Fitting a small binder to a VOC family protein

Target, a VOC family protein from Hyphomicrobiales (possibly one domain of it): MPLASGCQHVALVTEDLDRLIAFYERIFDADTLWVLDEGQARHAFLDLGGGFCLHPFEFAGGSPQAAGQPAFFERGHLDHISIAVANRQTFDLVRQRLVEAGACDGTITDWGMLEQVNFRDPDGMDAEVSLPKDGEPRRFEERSMSA
Starting binder, a 94-residue minibinder: DFVISRHEMSRIARAFLPRLRAQARRTGLSPDDGETRRLEDESMTIPDPRGRPVRVIASAEVLAEDGDIAYRIRLEFFRGDRLVHEGTPTLYPL

The predicted pose of the binder on its target:
Amino acid sequence: MPLASGCQHVALVTEDLDRLIAFYERIFDADTLWVLDEGQARHAFLDLGGGFCLHPFEFAGGSPQAAGQPAFFERGHLDHISIAVANRQTFDLVRQRLVEAGACDGTITDWGMLEQVNFRDPDGMDAEVSLPKDGEPRRFEERSMSA
Amino acid sequence: DFVISRHEMSRIARAFLPRLRAQARRTGLSPDDGETRRLEDESMTIPDPRGRPVRVIASAEVLAEDGDIAYRIRLEFFRGDRLVHEGTPTLYPL
Repeated sequence: MPLASGCQHVALVTEDLDRLIAFYERIFDADTLWVLDEGQARHAFLDLGGGFCLHPFEFAGGSPQAAGQPAFFERGHLDHISIAVANRQTFDLVRQRLVEAGACDGTITDWGMLEQVNFRDPDGMDAEVSLPKDGEPRRFEERSMSA
Repeated sequence: DFVISRHEMSRIARAFLPRLRAQARRTGLSPDDGETRRLEDESMTIPDPRGRPVRVIASAEVLAEDGDIAYRIRLEFFRGDRLVHEGTPTLYPL
């Protein structure tokens, strides 16, 4: 049996901590547990729910590595993160909020075992919100699979 | 030899949507028609992780019923003549 109980947090680098906090608060109703100013860096801890947290850092003077998209095929960089939600109602709400924020085009991609919407956060990190397929199947998916 | 995530395949499938939607509009398909229609194949070339070309073929059906339109897209990835990856997502655009 696997020993891990989940991903507790992902650390990020942001050019604007307040903007990033506002984004995740708006989109996911994230709970900002603390914000700390340590002079060379400001950083915060955001609870997105389900035991998953974000730990963003903003460095004084900026960060040339954190300001954009990772270089193609560099080791040690994440390609994307996928943020799970528990049910279709929450998925549709998050999707709507992402579209309203201009973070995605709203297209749902259904892979059969999960549905996802790809988005970019304010610092350009590739991400998804995902609904595992223990939710209700979409109507067309059922018809196509039955035919 | 060829590695691609579902995240990136979703991005590629979404890149085909404008062309697939244009085809669907030319057929006159309405969201309430209760029809499934086969679209003409579309293609694009993407670089693999080493910059070599991979040809992607999108074979799609548009499904229209009950006010919804969805695109079932089979993506096939070729290096030369060799199929190196495939996936068949269904897309529900706004």

The binder meets the target along three stretches. Its first helix, from R6 to R14, lies over target strand residues such as T109, W111, N118 and D126. H7 is the most connected residue here: its backbone hydrogen-bonds to the target's N118, and its side chain hydrogen-bonds to E128. R14 forms a salt bridge with the target's D105. The binder's last strand runs alongside a target strand, with backbone hydrogen bonds from T90 to D110 and from Y92 to I108. At the chain's end, L94 sits against R95, V99 and G106 of the target.

The target surface is mixed. It offers aromatic residues (F72, F73, W111, F140), acids (D79, D105, D110, D126, E128) and some arginines, so position decides which chemistry fits.

No laboratory measurements lie behind this account: the structures and the binding effects are all computational predictions.

Each variant is compared with the parent sequence, meaning the best design so far. An edit is carried forward only if its variant replaces the parent.

1. The first variant carries two edits, L63N and Y92W. In the parent sequence, here the starting binder, L63 is a strand residue resting against the target's F140. Y92, on the last strand, pairs through its backbone with I108 and has its ring near I108, R138 and F140. Computed binding goes down sharply, and the parent stays. The model finds no dependable placement for either new residue. Asparagine is a poorer partner than leucine for an aromatic ring, which may contribute, but the two edits cannot be separated.

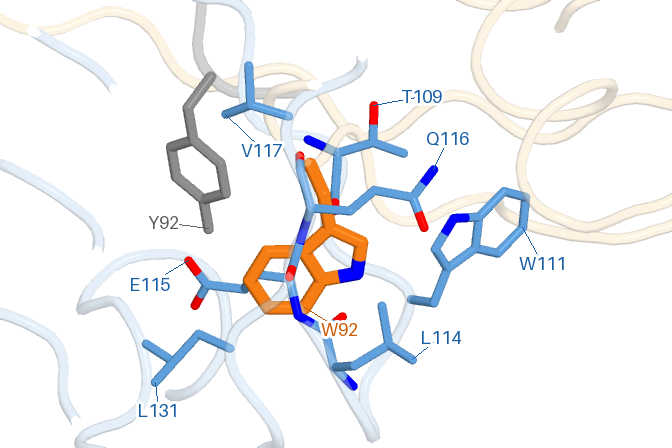
Y92W, laid onto the earlier design's pose, near target residues T109, W111 and Q116, with the old side chain in gray, the new one in orange and the target in blue. Dashes in these pictures mark polar contacts in a single prediction; the text goes by what most predictions agree on, which may be fewer bonds.

2. Next come R6F and S10H, both on the first helix. R6 lies against the target's W111, while S10 hydrogen-bonds to T109 and also touches it. This variant is far less likely to bind, by the model, so neither edit is kept. Neither new side chain gets a trustworthy position. Histidine is much larger than serine, and crowding at position 10 is a possible cause, though R6F could equally be to blame.

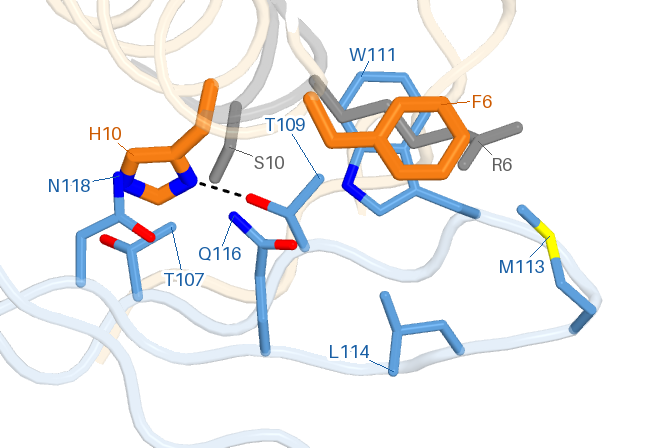
R6F and S10H on the binder's first helix, near target residues T109, W111 and N118.

3. This variant pairs S10N with L94F. S10 still has its hydrogen bond to the target's T109, and L94 fills a spot beside R95, V99 and G106. The pair comes out far behind in the prediction, and the parent sequence is unchanged. Again the model cannot settle the new residues against the target. Both edits add bulk, but nothing here shows which one matters.

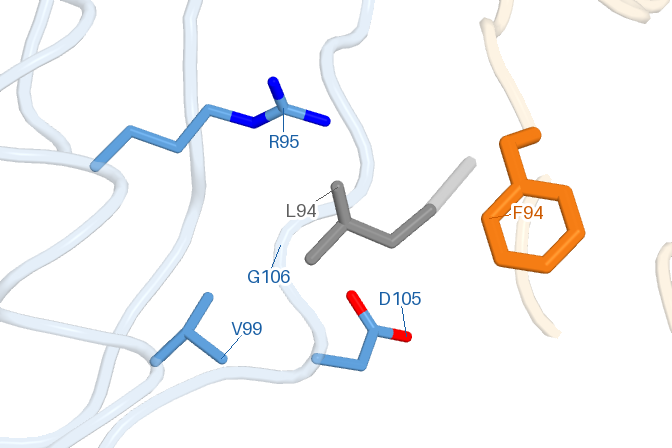
L94F, laid onto the earlier design's pose, near target residues R95, V99 and G106.

4. S10A is a single edit at the same helix position. It removes the serine hydroxyl, and with it the hydrogen bond to the target's T109. Even so, the variant is predicted to boost binding, a plain gain, and S10A is carried forward. A10 still rests against T109. Elsewhere, F2 and I4 now reach F73 and R11 reaches F72, while P89 loses its touch on T109. A likely reason is that a small, nonpolar side chain sits here without needing a polar partner.

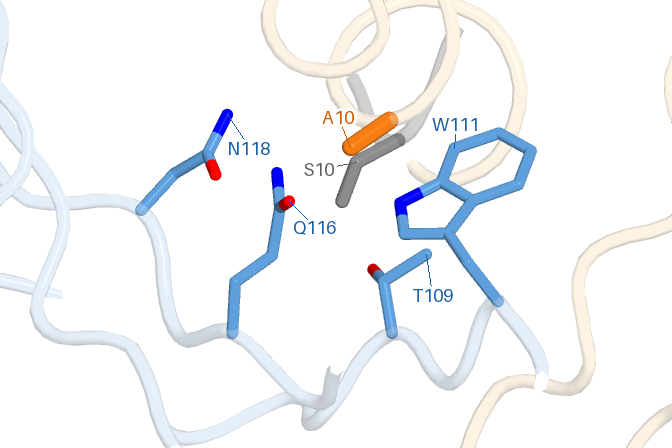
S10A on the first helix, near target residues T109, W111, Q116 and N118.

5. R14L acts on the far end of the helix's contact surface. In the parent sequence, which now has A10, R14 forms a salt bridge with the target's D105 and lies along T107. Computed binding falls by a wide margin, and R14 stays. L14 still touches T107 but has no charge to offer D105. R11 picks up a salt bridge with D126, and H7 loses its packing against N118. The lost charge pairing is the probable main cost, and the new one at R11 does not make up for it.

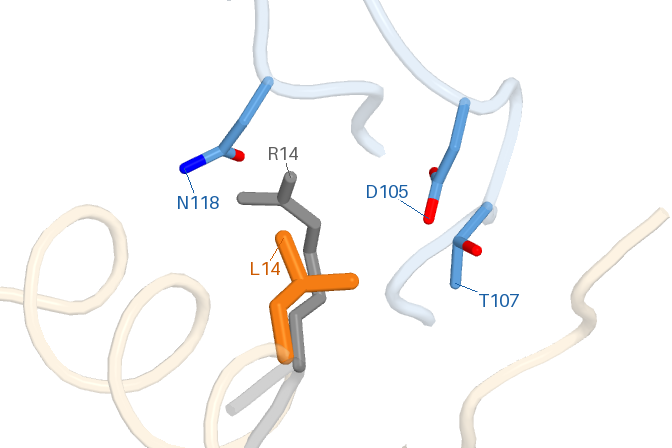
R14L at the helix position facing target residues D105 and T107, with N118 also drawn.

6. R72K swaps one positively charged side chain for another on a binder strand. R72 has no lasting contact with the target. Predicted binding barely moves, and the parent is kept. K72 makes no lasting contact either. That fits a conservative edit, with charge retained, at a place that does little at the interface.

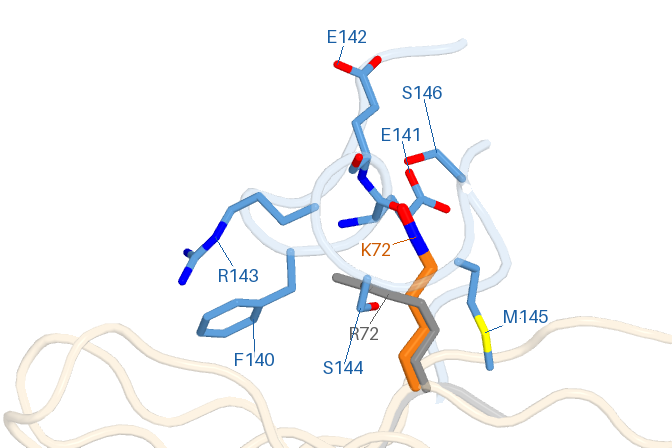
R72K on a binder strand, with target residues F140, E142, R143 and M145 drawn nearby.

7. E61W replaces an acidic strand residue with a large aromatic one. E61 has no steady partner on the target. The variant is nonetheless predicted to diminish binding severely, and it is dropped. W61 has no reliable placement, and the contacts do not explain the size of the fall. The result is a caution that a position without contacts is not necessarily free to change.

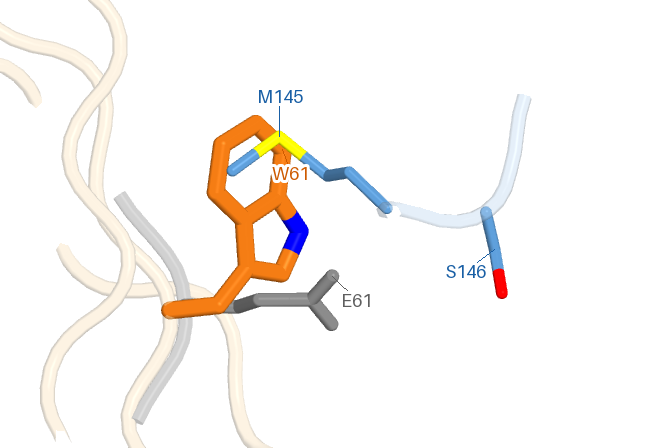
E61W, laid onto the earlier design's pose, with target residues M145 and S146 drawn.

8. R74L removes a positive charge from a strand residue that, like R72, has no steady contact with the target. The prediction puts this variant level with its parent, so R74 stays. L74 finds no partner of its own. Around it, E8 gains packing on F72 while I4 and I46 lose theirs on F73. These shifts seem to leave little net effect.

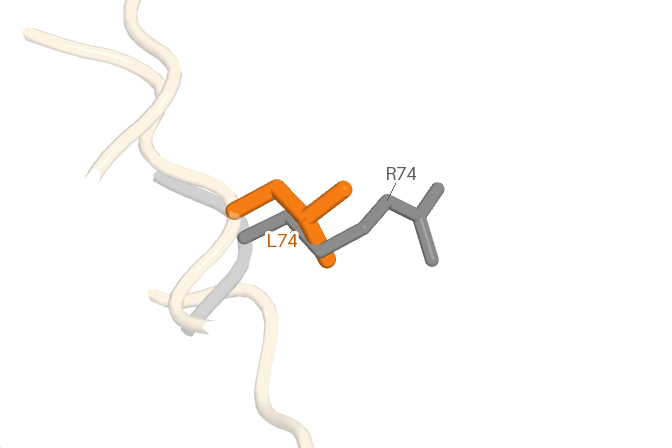
R74L on a binder strand, where no target residue is close enough to be drawn.

9. D66E and P93S change two loop positions together. D66 has no steady contact in the current parent, and P93 only grazes the target's T107. By the model, the double variant is much less likely to bind, and both edits are set aside. Neither E66 nor S93 is placed with confidence. The old contacts are too slight to account for so large a drop, and the pair does not show which edit is responsible.

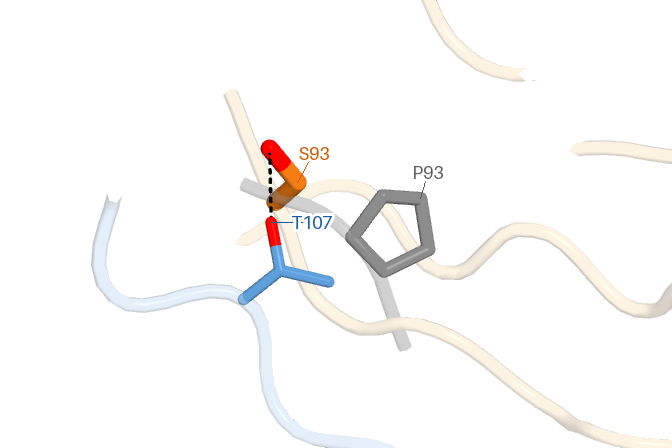
P93S in the loop after the last strand, near target residue T107.

10. T88V trades a hydroxyl for a methyl group just before the last strand. T88 comes only marginally close to the target's D110 and W111. Computed binding holds steady, and T88 remains. V88 makes similarly faint approaches to W111 and M145. With so little contact before or after, a flat result is unsurprising.

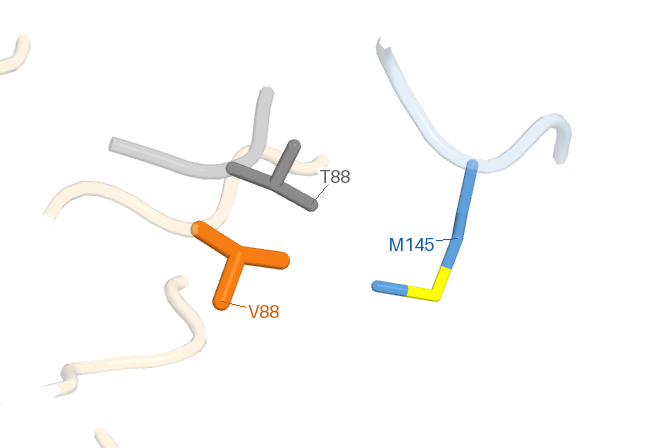
T88V in the loop before the last strand, near target residue M145.

11. R11N and Y92R are tried together. R11's side chain hydrogen-bonds to the backbone of the target's P70 and lies on F72, but it also sits near R120, which has the same charge. Y92 has its backbone pairing with I108 and its ring contacts with I108, R138 and F140. The variant comes out ahead in the prediction, clearly though not hugely, and both edits are carried forward. N11 now hydrogen-bonds to N118. R92 keeps the backbone pairing and adds a salt bridge with D110, while F2 and I4 lose their contacts with F73. Pairing opposite charges at D110 is a plausible source of the gain, but relief from R120 could also contribute, and the two edits are not separated.

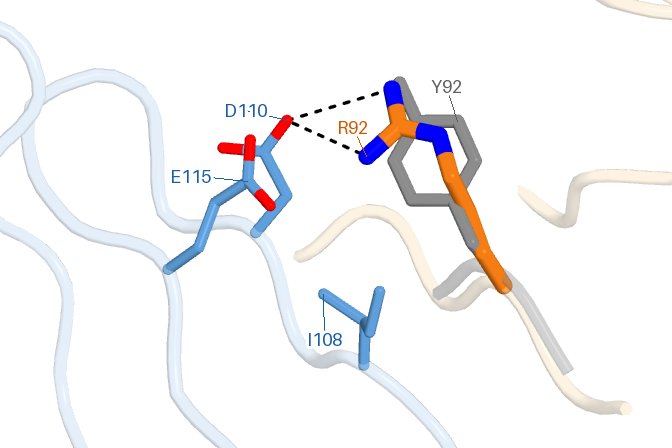
Y92R, with the old binder laid onto the new pose, near target residues I108, D110 and E115.

12. E8R reverses the charge of a helix residue. In the new parent sequence, E8 has no steady contact with the target. Computed binding goes up again, by a plain margin, and E8R joins the parent. R8 forms a salt bridge with D79 and packs against F72. Nearby, F2 and I4 return to F73, and I12 reaches F72. The simplest reading is that a positive side chain suits the neighborhood of D79 better than a negative one.

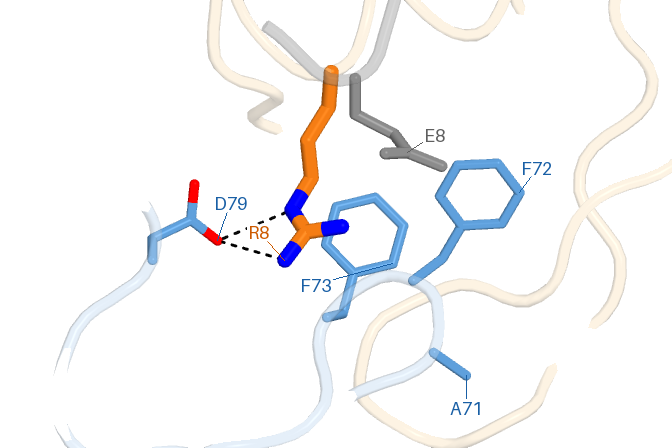
E8R on the first helix, near target residues A71, F72, F73 and D79.

13. L94F returns, this time alone and in the improved parent. L94 still sits against the target's R95, V99 and G106. Predicted binding is essentially unchanged, and L94 is retained. F94 keeps all three contacts and adds Q96, while R6 loses its touch on F140. The extra ring area seems to bring no net benefit. Since L94F is tolerated here, S10N becomes the stronger suspect in the earlier pair, although the parent was different then.

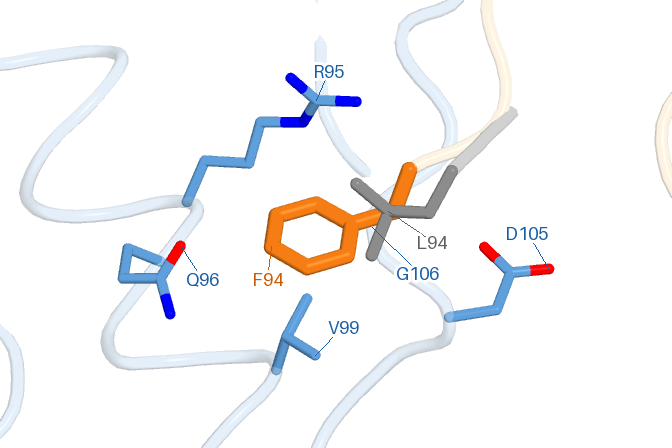
L94F at the binder's C-terminus, near target residues R95, Q96, V99 and G106.

14. R6Y puts an aromatic ring where R6 reaches W111, F140 and E142 on the target. The variant is about as likely to bind as its parent, by the model, and R6 stays. Y6 keeps only the W111 contact. Ring-to-ring packing there may offset what is lost at F140 and E142.

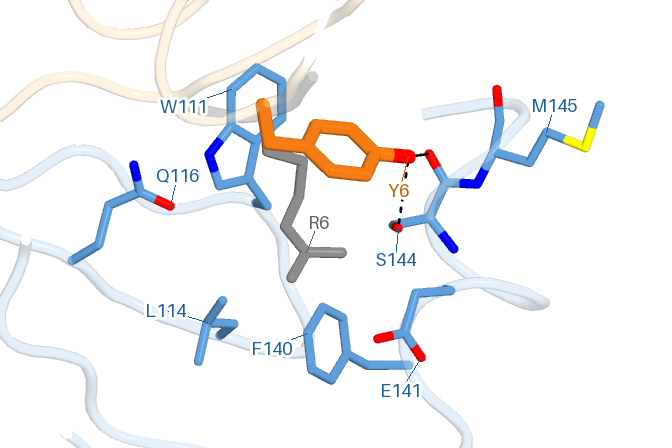
R6Y on the first helix, near target residues W111, F140 and M145.

15. I4Y enlarges a loop residue that rests on the target's F73. The prediction shows no meaningful change, and I4 remains. Y4 has no steady contact, and F2, I12 and I46 also lose theirs with F72 or F73. Because binding holds despite these losses, this greasy patch appears to add little to the computed result.

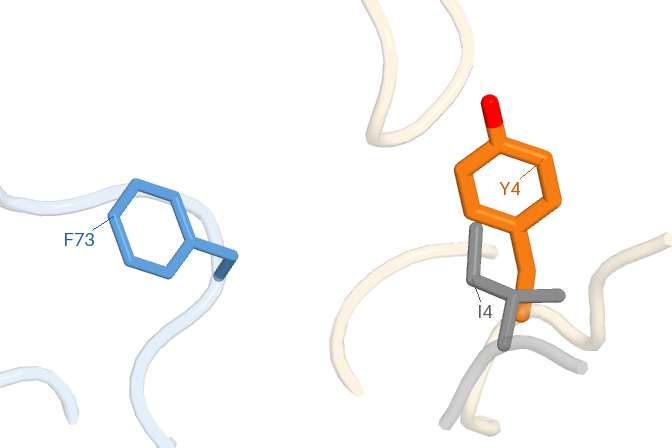
I4Y in the loop before the first helix, near target residue F73.

The best design overall is therefore the parent left standing, which carries E8R, S10A, R11N and Y92R. It is predicted to bind far better than the starting binder, and the model places its interface with confidence.

Final binder: DFVISRHRMANIARAFLPRLRAQARRTGLSPDDGETRRLEDESMTIPDPRGRPVRVIASAEVLAEDGDIAYRIRLEFFRGDRLVHEGTPTLRPL

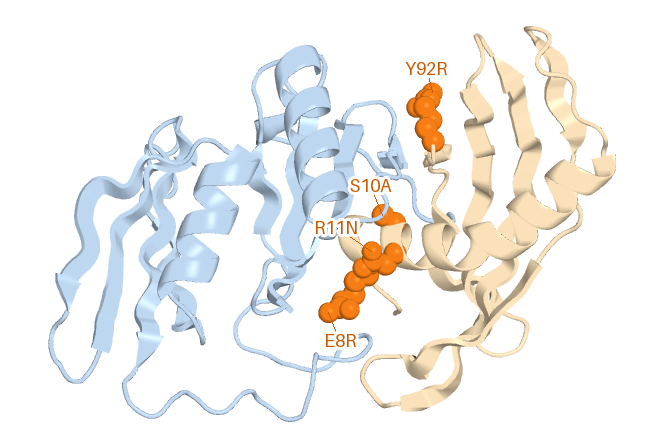
The whole final complex, with the target in pale blue, the binder in pale orange and the side chains that differ from the start as orange spheres.

What this target wants from a binder

The predictions favor a first helix with positive charge facing the target's acids. R14 opposite D105 is the clearest case, since leucine keeps the T107 contact and still loses badly. At position 8, arginine opposite D79 is favored over glutamate.

Between them, position 10 favors a small side chain against T109. Alanine does better than serine, while histidine and asparagine appear only in failed pairs, so the case against them is suggestive. N11 and R92 are favored as a pair; R92's salt bridge with D110 is attractive, but its separate worth is unknown.

H7 and T90 hold central contacts and were never varied, so keeping them is the cautious choice. Position 94 accepts leucine or phenylalanine, and position 6 accepts arginine or tyrosine. Positions 4, 72, 74 and 88 tolerate the single edits tried.

What to avoid is losing the charge at R14 and placing tryptophan at position 61. The pairs L63N with Y92W and D66E with P93S also do poorly, though the fault within each remains open.